# Single-residue changes in a minibinder against an XRE family regulator

The target was an XRE family transcriptional regulator with a cupin sensor, from Alphaproteobacteria.

Target sequence: MPTDSSTPVQAKNNGDARSTDHIVGERIRHLRQARSMSIKELASDAGLSIALISQIERGISSASVRVLAKLADGLDVAISDLFEPALEDAVSDRIVARVHERRHIDLNRTGIHKELLTPFARQPRLDLYMMTIEPDGSSSDEPFVHQGEEAGVVLEGGIELYVDGKRYILGEGDSFRFASDRPHRYLNAGSKTARVIWALYRESE

Starting binder sequence: SNRVFTPEERIIEELLVEILEEELDEYIAAGRLNAADIDRAEVTRAFRDFLHSGDEPLSPALVHPFIAMLQV

All structures and binding changes described here were predicted by computation, not measured in the lab.

## Variant 1: F50E

Binder F50, in helix 2, lay against target R103 and I105, and its backbone hydrogen-bonded to R103. Should F50E be adopted, the prediction ran, the target would be held more weakly.

Glutamate formed a salt bridge with R103 but lost the hydrogen bond and the I105 contact, while binder S53 let go of target H104. The charge pair probably could not repay those losses, and F50 stayed.

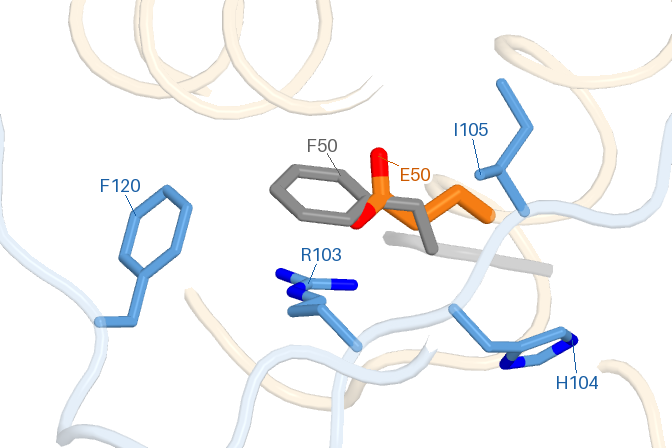
F50E near target R103, H104, I105 and F120, with the old side chain gray, the new one orange and target residues blue. Dashes in these pictures mark polar contacts in a single prediction; only those that persist from model to model count as bonds in the text.

## Variant 2: R3N

R3, in the binder's opening loop, had no lasting contact with the target. Taken on its own, R3N appeared binding-neutral in the model. Asparagine found no partner either, and the parent sequence stood.

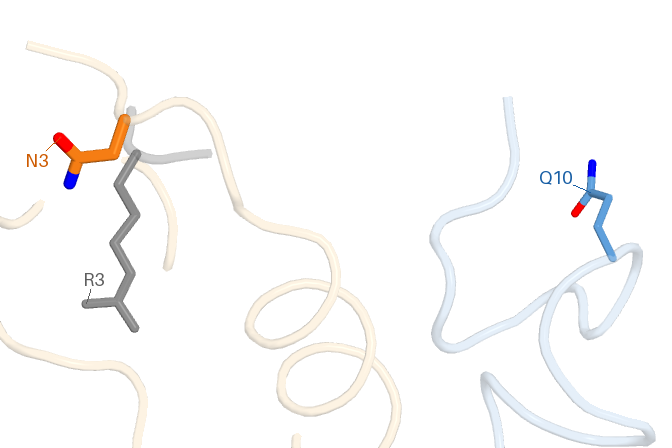
R3N, shown with target Q10.

## Variant 3: D55L

Binder loop residue D55 formed a salt bridge with target R94. Predicted affinity with D55L showed no real departure from the parent sequence.

Leucine touched target E101 instead, which suggested that this bridge was dispensable or its loss offset. The change was not kept.

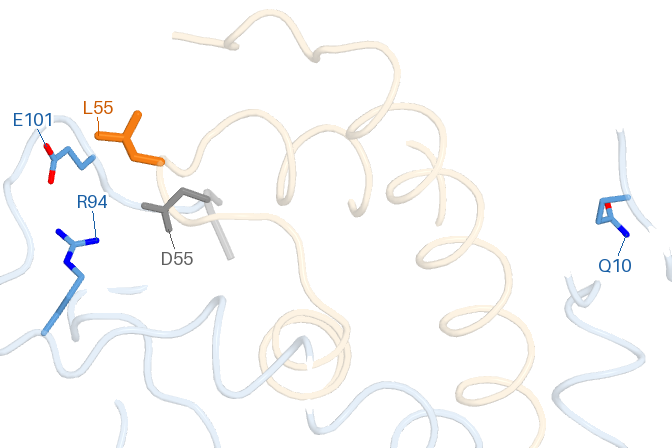
D55L with target R94 and E101.

## Variant 4: N34H

N34, in a binder loop, rested against target E142. Following N34H, the modelled complex was about equally stable. Histidine, also polar, made the same contact and was not carried forward.

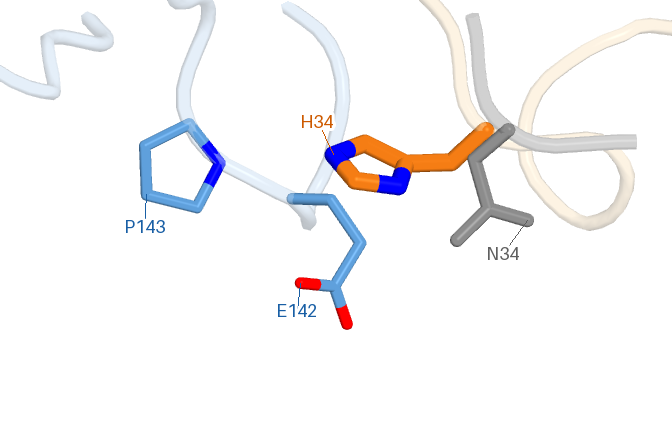
N34H with target E142 and P143.

## Variant 5: M69V

Binder M69, in helix 3, nestled among target I105, K114, E115, L116 and Y129, with a backbone hydrogen bond to K114. With M69V, the target was expected to be held more weakly.

Valine kept the hydrogen bond but no longer reached E115 or L116. Its rigid, branched shape may have fitted poorly where flexible methionine could adapt. M69 was retained.

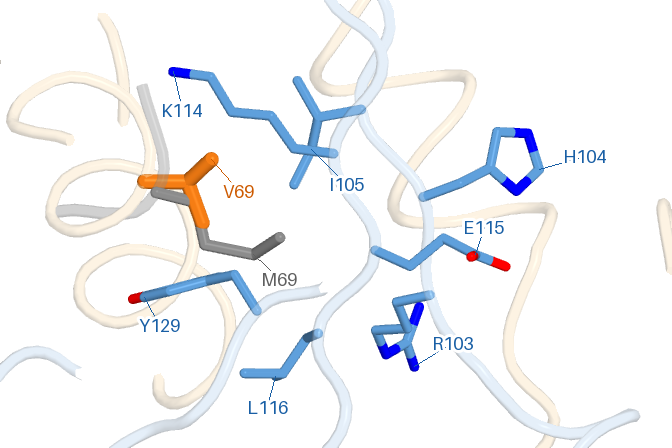
M69V among target I105, K114, E115, L116 and Y129.

## Variant 6: P65W

Binder P65, in helix 3, leaned on target F120. By itself, P65W appeared neutral for predicted binding.

Tryptophan additionally reached target R103, L116 and P119, but binder S53 lost target H104, and binder E56 lost its packing against target R94. Gains and losses may have cancelled, and proline stayed.

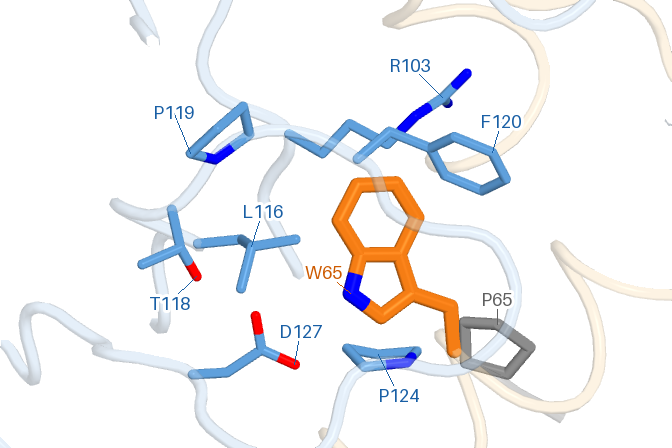
P65W with target R103, L116, P119 and F120.

## Variant 7: E18M

Binder E18, in helix 1, touched target V65. Computed affinity with E18M stayed level with the parent sequence.

Methionine met target V65 and I79, and binder L15 and I19 gained contacts, while binder A61 lost target R122. A seemingly better hydrophobic match brought no net benefit and was left out.

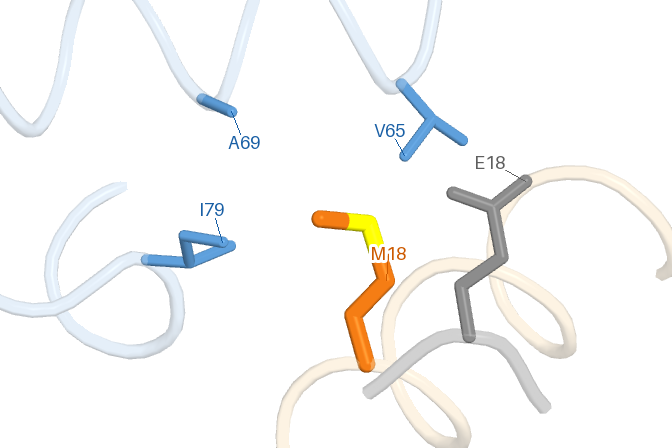
E18M with target V65, A69 and I79.

## Variant 8: M69G

This change removed the binder's M69 side chain from its place against target I105, K114, E115, L116 and Y129. Following M69G, the complex was predicted to be about as stable as before.

The pose shifted. Glycine made backbone hydrogen bonds to target K114 and Y129, and binder E56 gained one to target R103, while some packing against target F83 and F120 disappeared. The rearrangement may have compensated, so lost bulk alone could not explain the valine result. M69 remained.

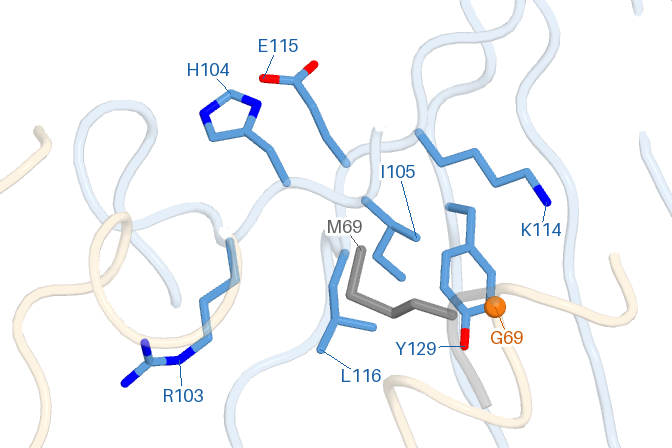
M69G among target I105, K114, L116 and Y129.

## Variant 9: S53Q

Binder S53, in helix 2, touched target H104 and hydrogen-bonded to its backbone. With S53Q in place, the target was predicted to be held more tightly.

Glutamine preserved those interactions, added a hydrogen bond to the H104 side chain and lay against target R103. Binder M69 also came to touch H104. The longer reach of the amide probably let it engage more of this target loop. S53Q entered the parent sequence.

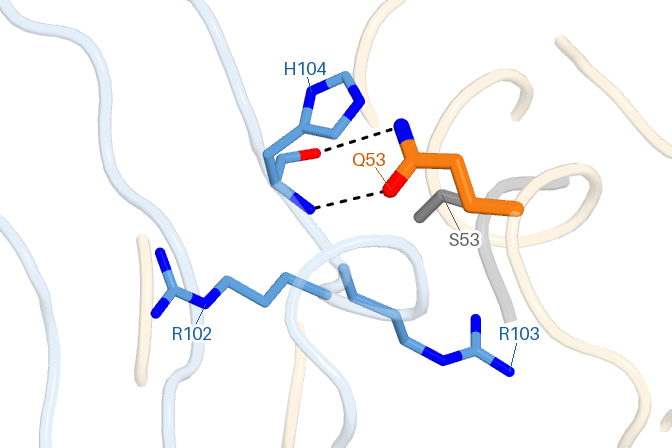
S53Q with target R102, R103 and H104.

## Variant 10: L62K

Binder L62, in helix 3, sat against target F120. Taken alone, L62K appeared to disfavor binding in the model.

Lysine still touched F120 but brought a positive charge close to target R103, and binder Q53 lost its hydrogen bond to the side chain of target H104. Repulsion was the likely cause, and the change was rejected.

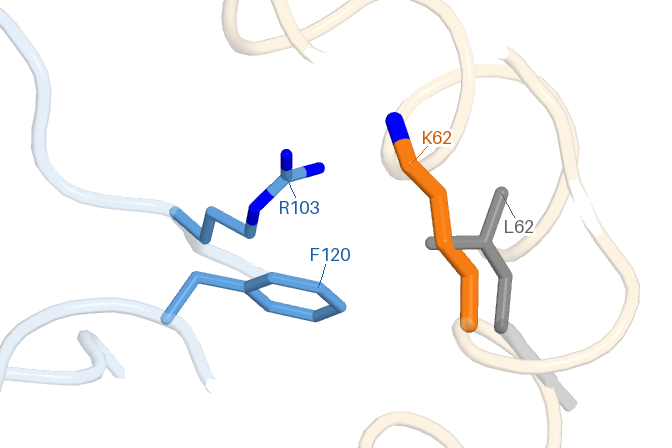
L62K with target R103 and F120.

## Variant 11: E8Y

Binder E8, in helix 1, had no consistent partner on the target. E8Y left predicted affinity close to that of the parent sequence.

Tyrosine spread across target T20, D21, V24, S62 and A63. The contacts did not explain why so much new packing brought no advantage, and E8 stayed.

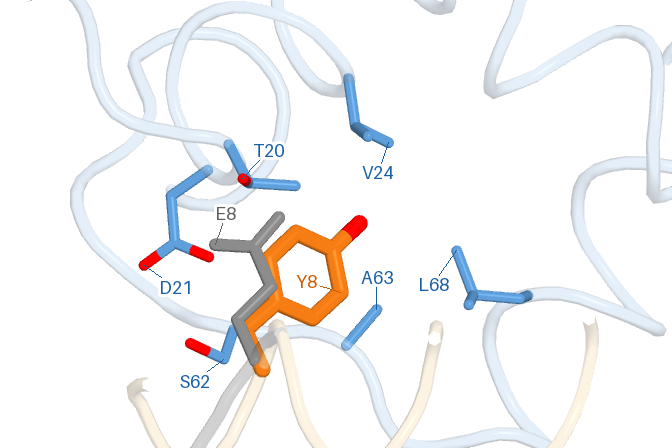
E8Y with target T20, D21, V24, S62 and A63, the old binder overlaid on the new pose.

## Variant 12: P7Q

Binder P7, also in helix 1, made no persistent target contact. After P7Q, the computed stability of the complex was essentially unchanged. Glutamine likewise remained unengaged and was not adopted.

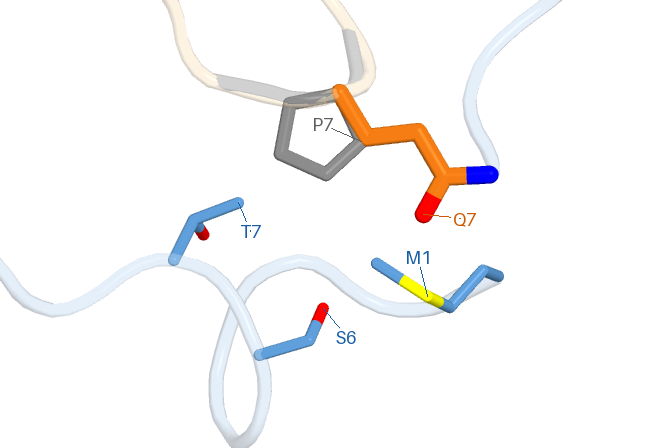
P7Q with target M1, S6 and T7, the old binder overlaid on the new pose.

## Variant 13: L51F

Binder L51, in helix 2, only grazed target R103. Were L51F adopted, the model indicated, the target would be held more weakly.

Phenylalanine made similarly faint contact, so the interface offered no clear explanation. Leucine was kept.

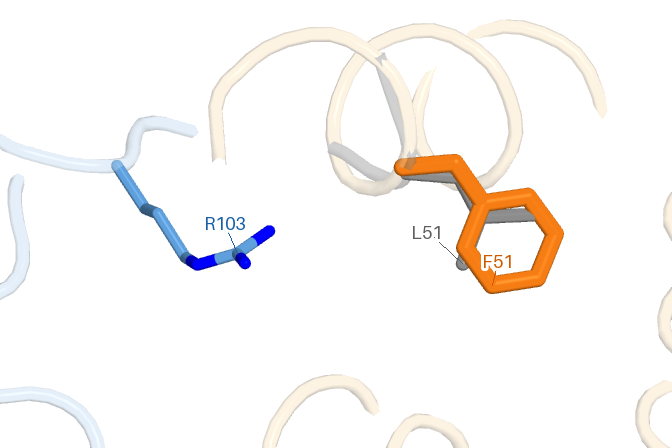
L51F with target R103, the old binder overlaid on the new pose.

## Variant 14: R32E

Binder loop residue R32 just brushed target V145. On its own, R32E appeared to favor predicted binding.

Glutamate settled against target H146, and binder E42 gained packing with target N108. A shorter, acidic side chain may have suited this histidine-bearing loop better than a long, basic one. R32E joined S53Q in the parent sequence.

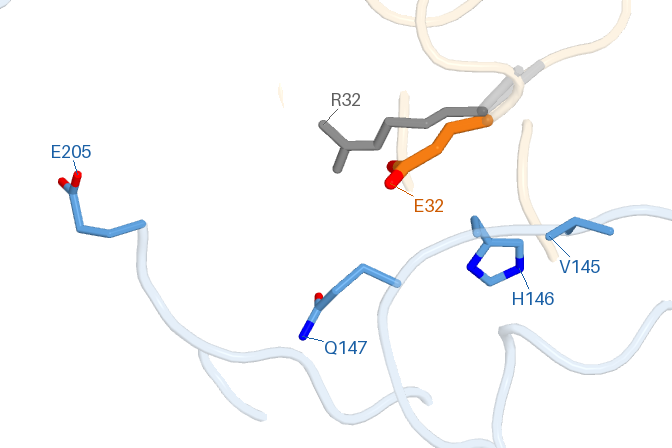
R32E with target V145, H146 and Q147.

## Variant 15: D37S

In the parent sequence, binder loop residue D37 touched and hydrogen-bonded to target S140, while its backbone bonded to target R109. Predicted affinity improved with D37S.

Serine kept only the S140 hydrogen bond, but binder E32 now touched target Q147 and bonded to its backbone. The small, neutral residue may have let the binder loop seat better, a benefit that would be missed by inspecting position 37 alone. D37S was carried forward.

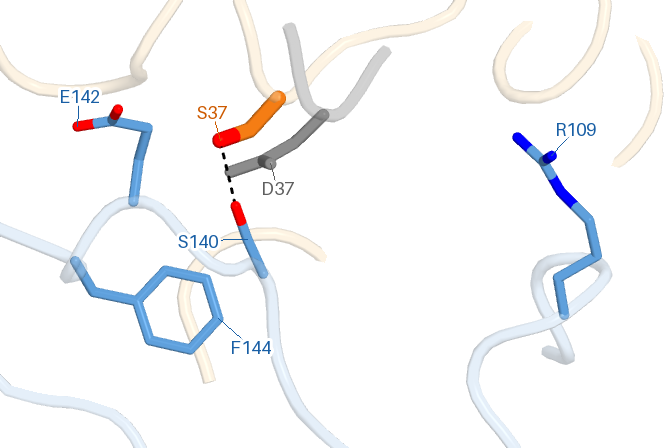
D37S with target R109, S140, E142 and F144.

## Variant 16: P65T

Binder P65 still rested on target F120. Following P65T, the modelled complex was about equally stable.

Threonine only skimmed target L116, F120 and A121. Binder A61 and L62 picked up contacts, while binder E32 and N34 lost some. As with tryptophan, the trade seemed even, and proline remained.

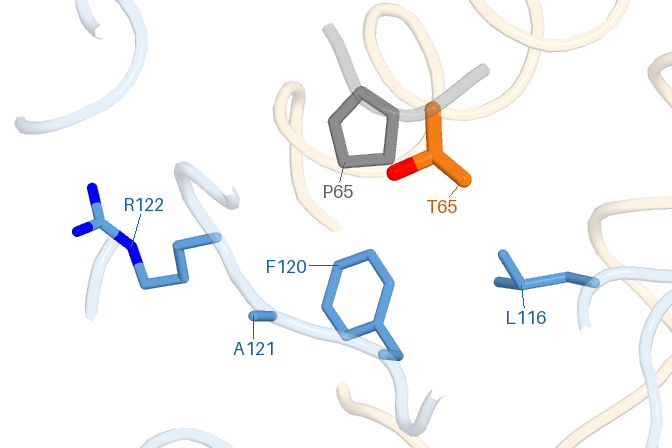
P65T with target L116, F120 and A121.

## Variant 17: A68L

Binder A68, in helix 3, scarcely reached target Y129 and L200. Computed affinity with A68L roughly matched the parent sequence.

Leucine met target P124, L200 and R202, while binder P60 lost target S80. There was apparently room for more bulk but no reward for it, and alanine stayed.

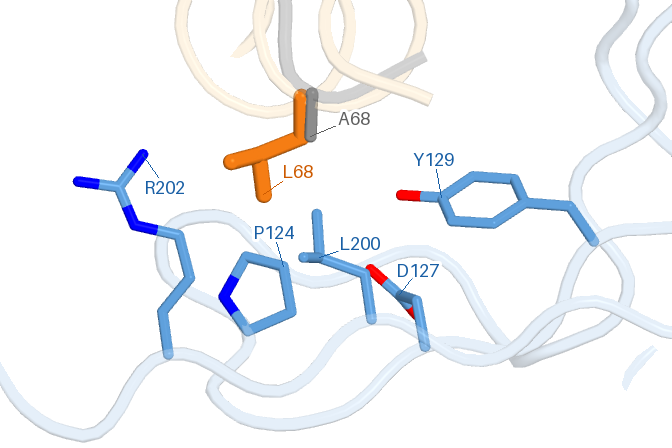
A68L with target P124, Y129, L200 and R202.

## Variant 18: E32R

Binder E32 lay against target H146 and Q147 and hydrogen-bonded to the Q147 backbone. Should E32R restore the original arginine, the target was expected to be held more weakly.

Arginine lost those interactions and made only glancing contact with target V145 and Q147. A new backbone hydrogen bond from binder L70 to target K114 apparently did not compensate. This supported the reading that the target loop preferred glutamate, and E32 was kept.

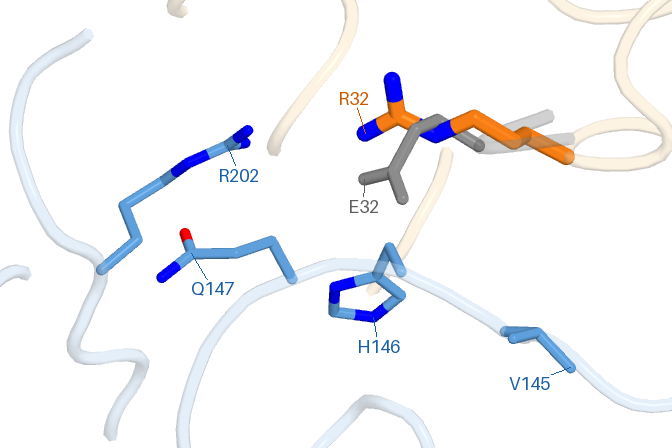
E32R with target V145, H146, Q147 and R202.

## The resulting design and what the target favors

The best design combined S53Q, R32E and D37S, and its predicted binding was far better than that of the start, with a confidently modelled interface.

Final binder sequence: SNRVFTPEERIIEELLVEILEEELDEYIAAGELNAASIDRAEVTRAFRDFLHQGDEPLSPALVHPFIAMLQV

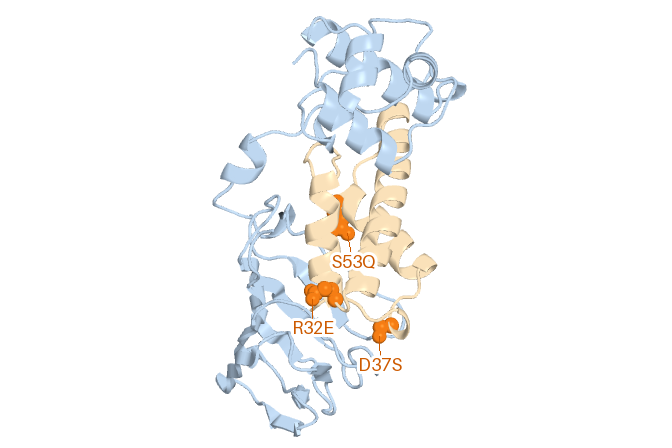
The whole final complex, with the target pale blue, the binder pale orange and side chains that differ from the start as orange spheres.

The modelled interface rested on a largely hydrophobic base. Binder I12, L15 and P60 met target F83, binder L62 and P65 met target F120, and binder F66 and M69 met target I105. Binder V72 sat among target Y129, M131, W198 and L200, while binder E56 formed salt bridges with target R94 and R103. Many of these positions were never varied, so their importance was inferred from structure alone.

The predictions favored polar side chains sized to fit the target's loops: glutamine at binder position 53 for target H104, glutamate at 32 for target H146 and Q147, and serine at 37 for target S140. In the binder they also favored phenylalanine over glutamate at 50 and leucine over phenylalanine at 51, and argued against lysine at 62, arginine at 32 and valine at 69, although glycine at 69 was tolerated with a shifted pose. Extra packing from binder positions 8, 18, 65 or 68 brought no predicted gain.